# Side-chain changes in a minibinder against Vng0743h

The target was Vng0743h, from an unclassified Halorubrum.

Target sequence: MEDAFVAIDDPDHSSDLLREAAAYAVGADAELVLYFPLTPEEFEESQESLDKIGRVEHKDYADEDAQTVAKQFVDDIAREPLADFDVEYSVVTDVTEEIDAGRIIELAEERGCDHVYTTGRRRSPTGKAMFGDTTQQLILNFSGFVTVRTN

Starting binder sequence: SKEKEELIKIILEYVKEKYKKKAEEALKFLSVESLKYLVEKAKEMGEKFSRLYKRILLHILAWERKNQ

Folding the sequences together gives this model.
């Protein structure tokens, strides 16, 4: 299958990456798998806040299904960039310290994706030219196509 | 209430323009006590709150829509 896995570490700066993946997917008659992980700290902070508010409101806000909420979040992020594309997608949630190439490869293979779309850091004003370790490991180890959005 | 509306406006200052309408929808379900908690959380976290609030508010909306 020619499906594409889109790994995003910053959902607020994902529109161009999503458009690129969608253009491919339409042309290939493929679907997208959208990956938006949380750090453990972000997950715990959100759960703590939901527990507190839920106790005040006498409502089980923290019990709401994480997959359902992640889908709504992705729908909001993807709405504008995918508006002009006839493409289907699904969502994968995860809690991880950082986007890890091994985890991305594992999930992409499980979902039948042979294309991975990700962002990469090319050069910083204060540092050396480099791609992040995740990007380099994807290029070296993923059996398929890797598309990297620089900047 | 007027206090509630003022607290919502404060929280919305931490929310990106594109998400403000959905955020306001969620916040209107909350009591003044919950809104005060979110104001204090936003002040404590600063920029980190702008990354987290979407999940908090979307959980509230999902619960409310399911239980309406």

All structures and binding effects described here were inferred by computation rather than observed.

## Step 1: K22->L + E64->Y

Changing the binder at K22->L + E64->Y was predicted to weaken binding, so the starting design remained the parent sequence. K22, in helix 2, had formed a salt bridge with target D76, which leucine only grazed. In helix 4, Y64 preserved the packing and hydrogen bond to target Y61 but could not pair with the charge of target K59. Either missing salt bridge could have been responsible.

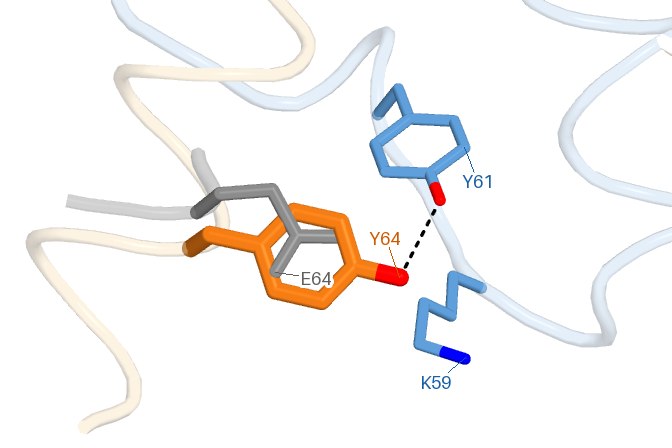
E64->Y beside target K59 and Y61, with the old side chain gray, the new one orange and target residues blue. Here and below, any dashes link polar atoms that lie close in one sampled model; the text counts only contacts that most of the models share.

## Step 2: Y37->F + R55->L

Y37->F + R55->L was computed to be favorable and gave the new parent sequence. In helix 3, F37 lost tyrosine's hydrogen bond to target S49 but still lay against target S49, K52 and I53. In helix 4, R55 had packed on target L38, whereas leucine also reached target E42 and S46. Broader packing may have helped, but neither change could be credited alone.

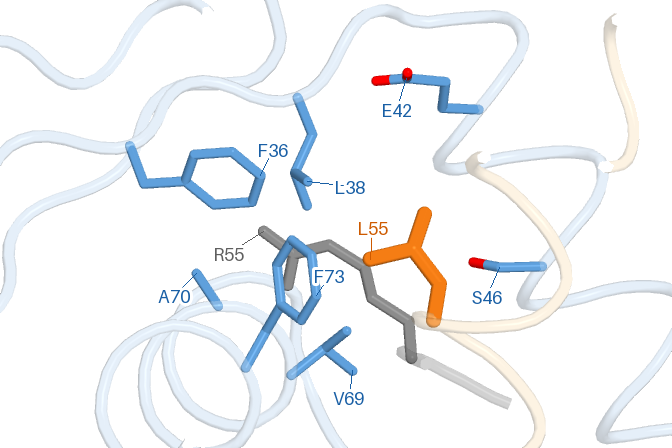
R55->L with target F36, L38, E42, S46, V69, A70 and F73.

## Step 3: L52->R

Predicted binding was weaker with L52->R, which was discarded. In helix 4, leucine's packing on target E45 and S46 gave way to a salt bridge with target E45. Binder K41 lost its own bridge to that glutamate, so arginine apparently sacrificed packing only to compete for an existing partner.

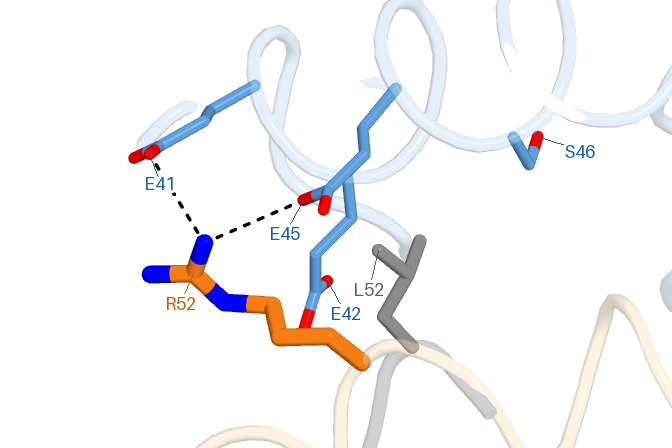
L52->R with target E41, E42, E45 and S46.

## Step 4: E33->D

E33->D left predicted binding about the same and was not adopted. The helix 3 glutamate had rested on target V56, which the shorter aspartate scarcely reached. That contact probably contributed little.

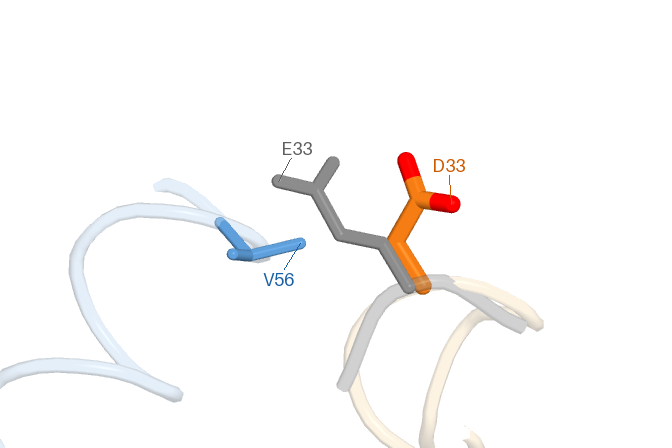
E33->D beside target V56.

## Step 5: W63->I

W63->I was computed to be roughly neutral, and the parent sequence stood. Near the end of helix 4, tryptophan had covered target loop residues K59, D60 and Y61. Isoleucine met only target Y61, suggesting that the large ring's extra coverage was dispensable.

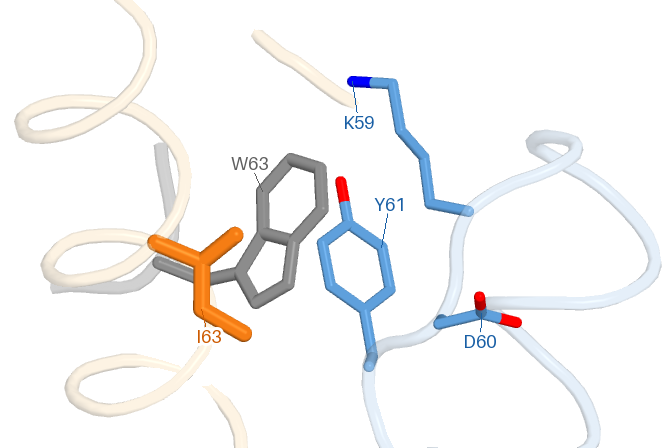
W63->I with target K59, D60 and Y61.

## Step 6: L52->R + L55->R

L52->R + L55->R was predicted to destabilize the complex greatly and was rejected. R52 again traded packing for a salt bridge with target E45. R55 lay against target F36 and L38, abandoning leucine's contacts with target E42 and S46 without gaining a charged partner. Because the penalty exceeded that of L52->R alone, R55 seemed to add a cost in this setting.

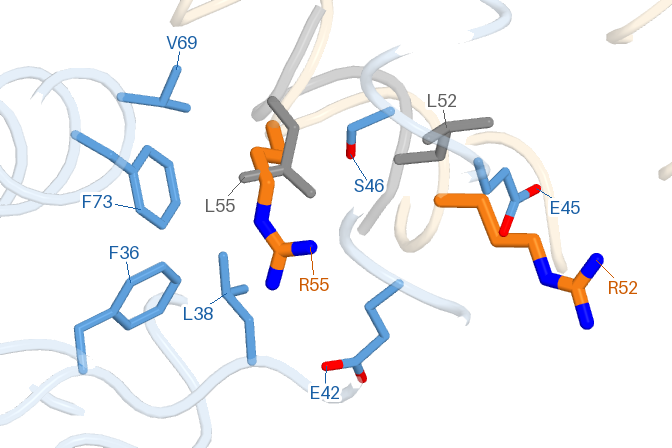
L52->R + L55->R with target F36, L38, E42, E45, S46, V69 and F73.

## Step 7: K54->Y

K54->Y was predicted to strengthen binding and entered the parent sequence. This helix 4 lysine had formed a salt bridge with target D12 and packed on target F73. Tyrosine gave up the bridge but packed on target F73 and D76 and hydrogen-bonded to the latter. A ring tipped with a hydroxyl plausibly suited these adjoining aromatic and acidic residues.

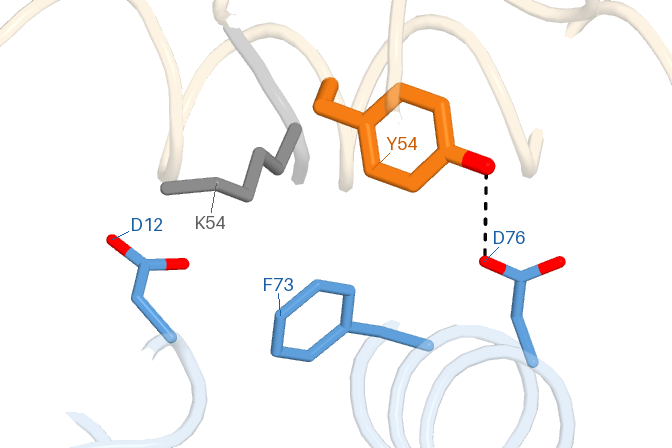
K54->Y with target D12, F73 and D76.

## Step 8: L55->R

L55->R was predicted to stabilize the complex and was carried forward, restoring the original residue. With binder Y54 present, leucine had been packing on target V69 and F73. Arginine packed on target F36 and F73 and formed a salt bridge with target E42, a pairing absent from the earlier R55 designs. Its value therefore appeared to depend on its neighbors, which may have positioned it to use both its hydrocarbon stem and its charge.

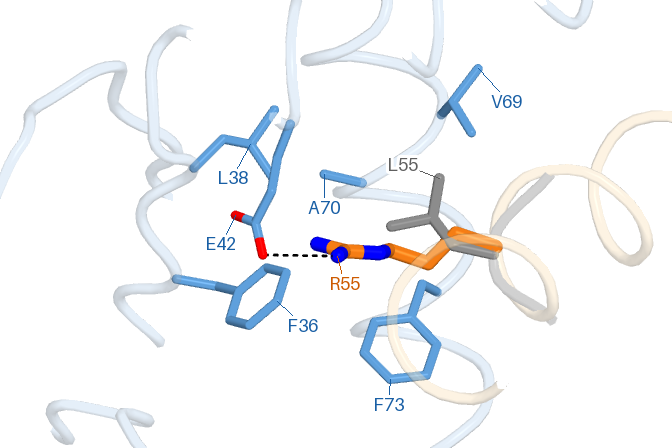
L55->R with target F36, L38, E42, V69, A70 and F73.

## Step 9: E64->Q

With E64->Q, the binder was less likely to bind, by the model, so glutamate stayed. Although similar in size, neutral glutamine lost the salt bridge to target K59 and the hydrogen bond to target Y61, and only brushed either residue. The negative charge probably helped hold this side chain against the target loop.

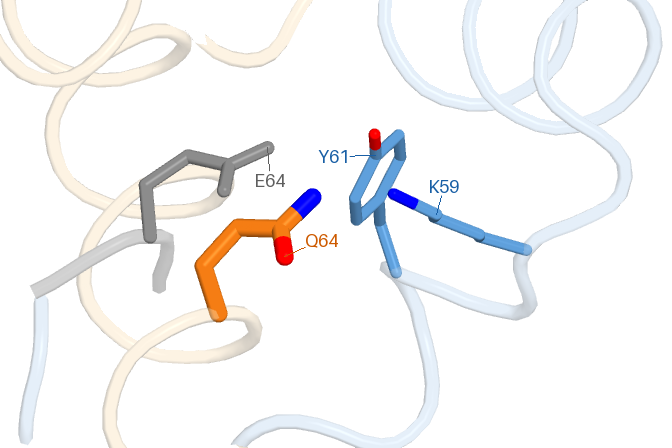
E64->Q beside target K59 and Y61.

## Step 10: I56->M + L58->F

I56->M + L58->F was computed to be strongly unfavorable and was dropped. In helix 4, I56 had packed on target S46 and L50, while methionine shifted to target S49, L50 and I53. F58 added target Q72 to leucine's partners, target F73 and D76. The new contacts did not explain the penalty, although the R55 salt bridge to target E42 disappeared.

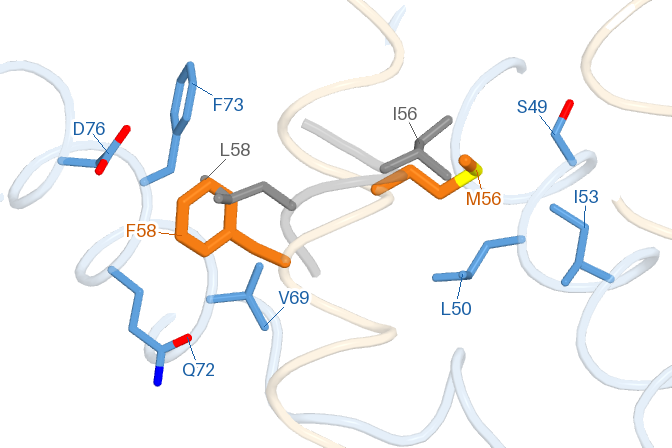
I56->M + L58->F with target S49, L50, I53, V69, Q72, F73 and D76.

## Step 11: S31->Y + L58->I

Predicted binding was weaker after S31->Y + L58->I, and neither change was kept. In the loop before helix 3, Y31 retained the backbone hydrogen bond to target E57 but replaced serine's side-chain bond with packing. I58 touched target Q72 and D76 and lost target F73. Either the polar or the hydrophobic loss could have mattered.

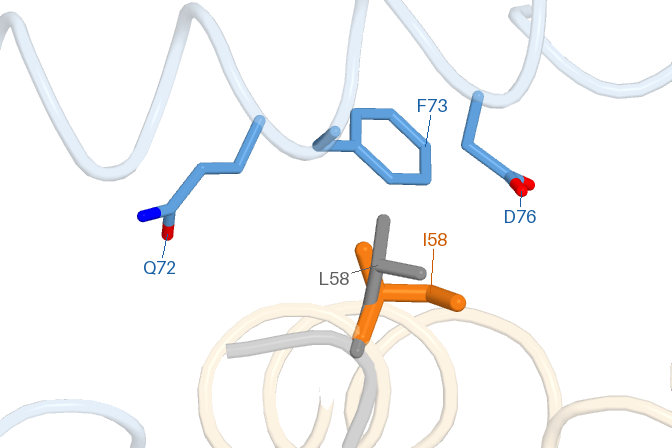
L58->I with target Q72, F73 and D76.

## Step 12: E64->D

E64->D was predicted to weaken binding and was set aside. Aspartate preserved the salt bridge to target K59 and the hydrogen bond to target Y61, but no longer packed on the lysine. Together with the glutamine result, this suggested that the position needed length as well as charge.

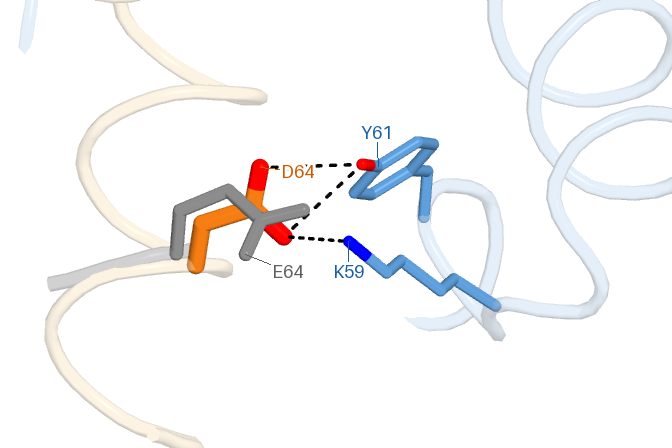
E64->D beside target K59 and Y61.

## Step 13: K18->Q + F37->K

K18->Q + F37->K made the binder much less likely to bind, by the model, and the parent sequence was retained. In helix 2, Q18 lost lysine's hydrogen bond to the backbone of target D12 and only skimmed target D76 and I77. K37 left the ring's site on target K52 and I53, just grazing target V56. Lost packing and repulsion from target K52 were plausible costs, but the two changes were not separated.

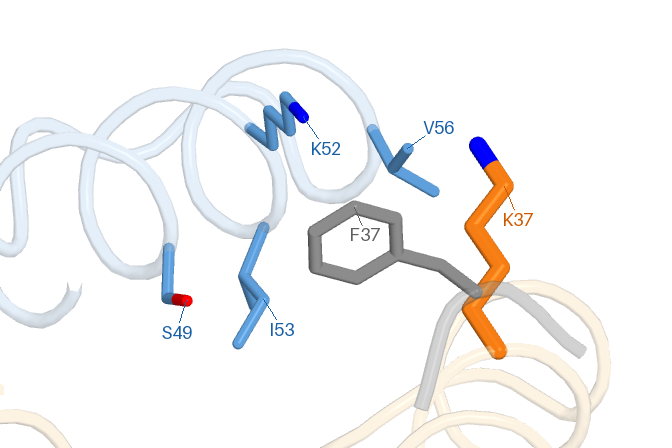
F37->K with target S49, K52, I53 and V56.

## Step 14: L58->S

L58->S was predicted to destabilize the complex severely, so leucine was kept. It had packed on target F73 and D76, whereas serine made only glancing contact with target V69, Q72 and F73. A small polar side chain presumably left the aromatic surface poorly covered.

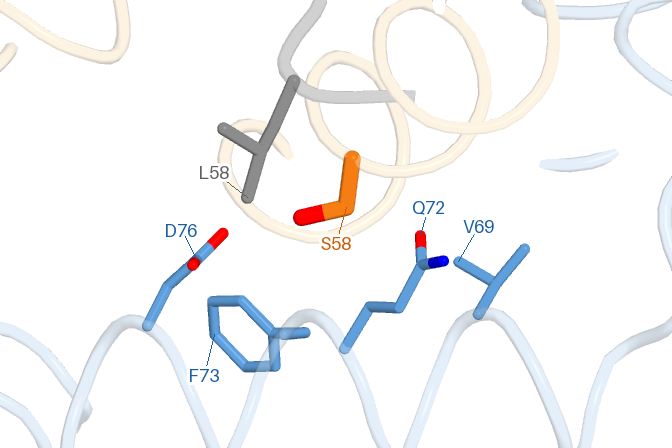
L58->S with target V69, Q72, F73 and D76.

## Step 15: S34->L + H59->S

Predicted binding was far weaker with S34->L + H59->S, which was not carried forward. In helix 3, L34 exchanged a hydrogen bond to target E57 for packing on target I53, V56 and E57. In helix 4, H59 had packed on target L50, E64 and V69 and hydrogen-bonded to target D63, Q72 and the backbone of target Y61. Serine kept only the contact with target L50. Losing this network was a likely cause, though it was not tested alone.

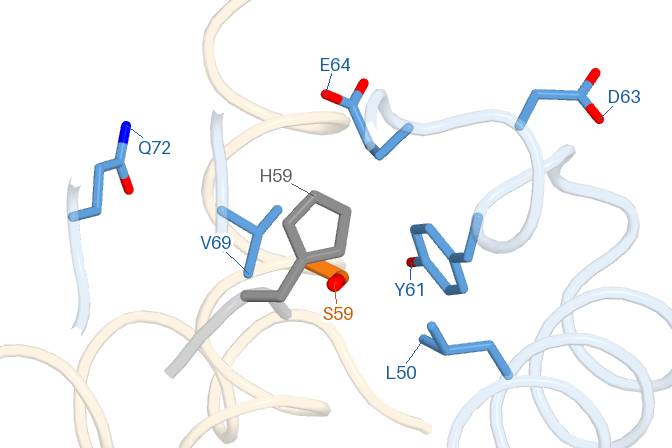
H59->S with target L50, Y61, D63, E64, V69 and Q72.

## Step 16: Y53->M

Y53->M was computed to be unfavorable and was rejected. The helix 4 tyrosine had both packed on and hydrogen-bonded to target E45 and S49. Methionine, lacking the ring and hydroxyl that probably suited this polar patch, made no lasting contact with the target.

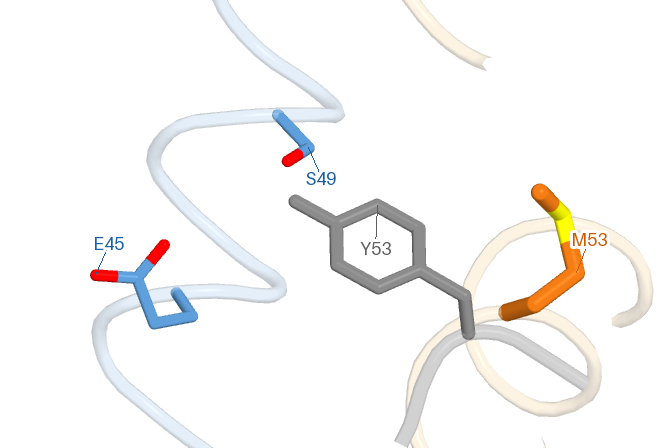
Y53->M beside target E45 and S49.

## The resulting design

The best design came from step 8 and differed from the start by Y37->F + K54->Y. Its predicted binding was far stronger, and its interface was modelled with confidence.

Final binder sequence: SKEKEELIKIILEYVKEKYKKKAEEALKFLSVESLKFLVEKAKEMGEKFSRLYYRILLHILAWERKNQ

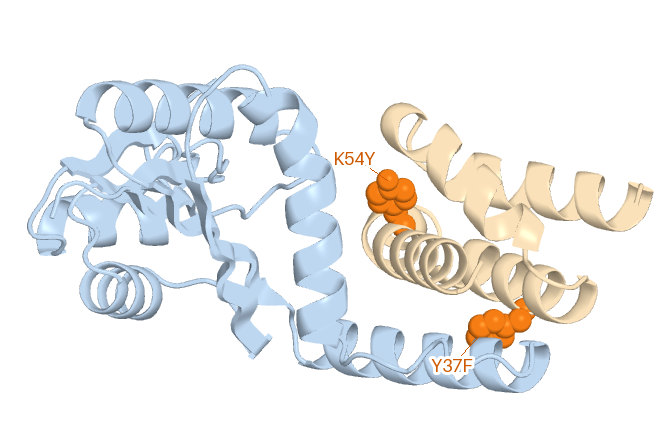
The whole final complex, with the target pale blue, the binder pale orange and side chains that differ from the start as orange spheres.

## What the target wants from a binder

The predictions favored an interface carried mainly by binder helix 4. Around target F73, they favored tyrosine at binder position 54, also bonding to target D76, and leucine at 58. Arginine at 55 was preferred once it could pair with target E42. Target E45 was better served by the binder's L52 and Y53 than by arginine or methionine, respectively, and target K59 and Y61 by a full-length glutamate at binder position 64.

Paired changes gave less certain support for the binder's F37 on target I53, I56 and H59 on target L50, and S31 and S34 bonding to target E57. Binder positions 33 and 63 tolerated the smaller residues tried. The predictions argued against shrinking L58, neutralizing or shortening E64, or giving up packing for a charge whose partner was already engaged.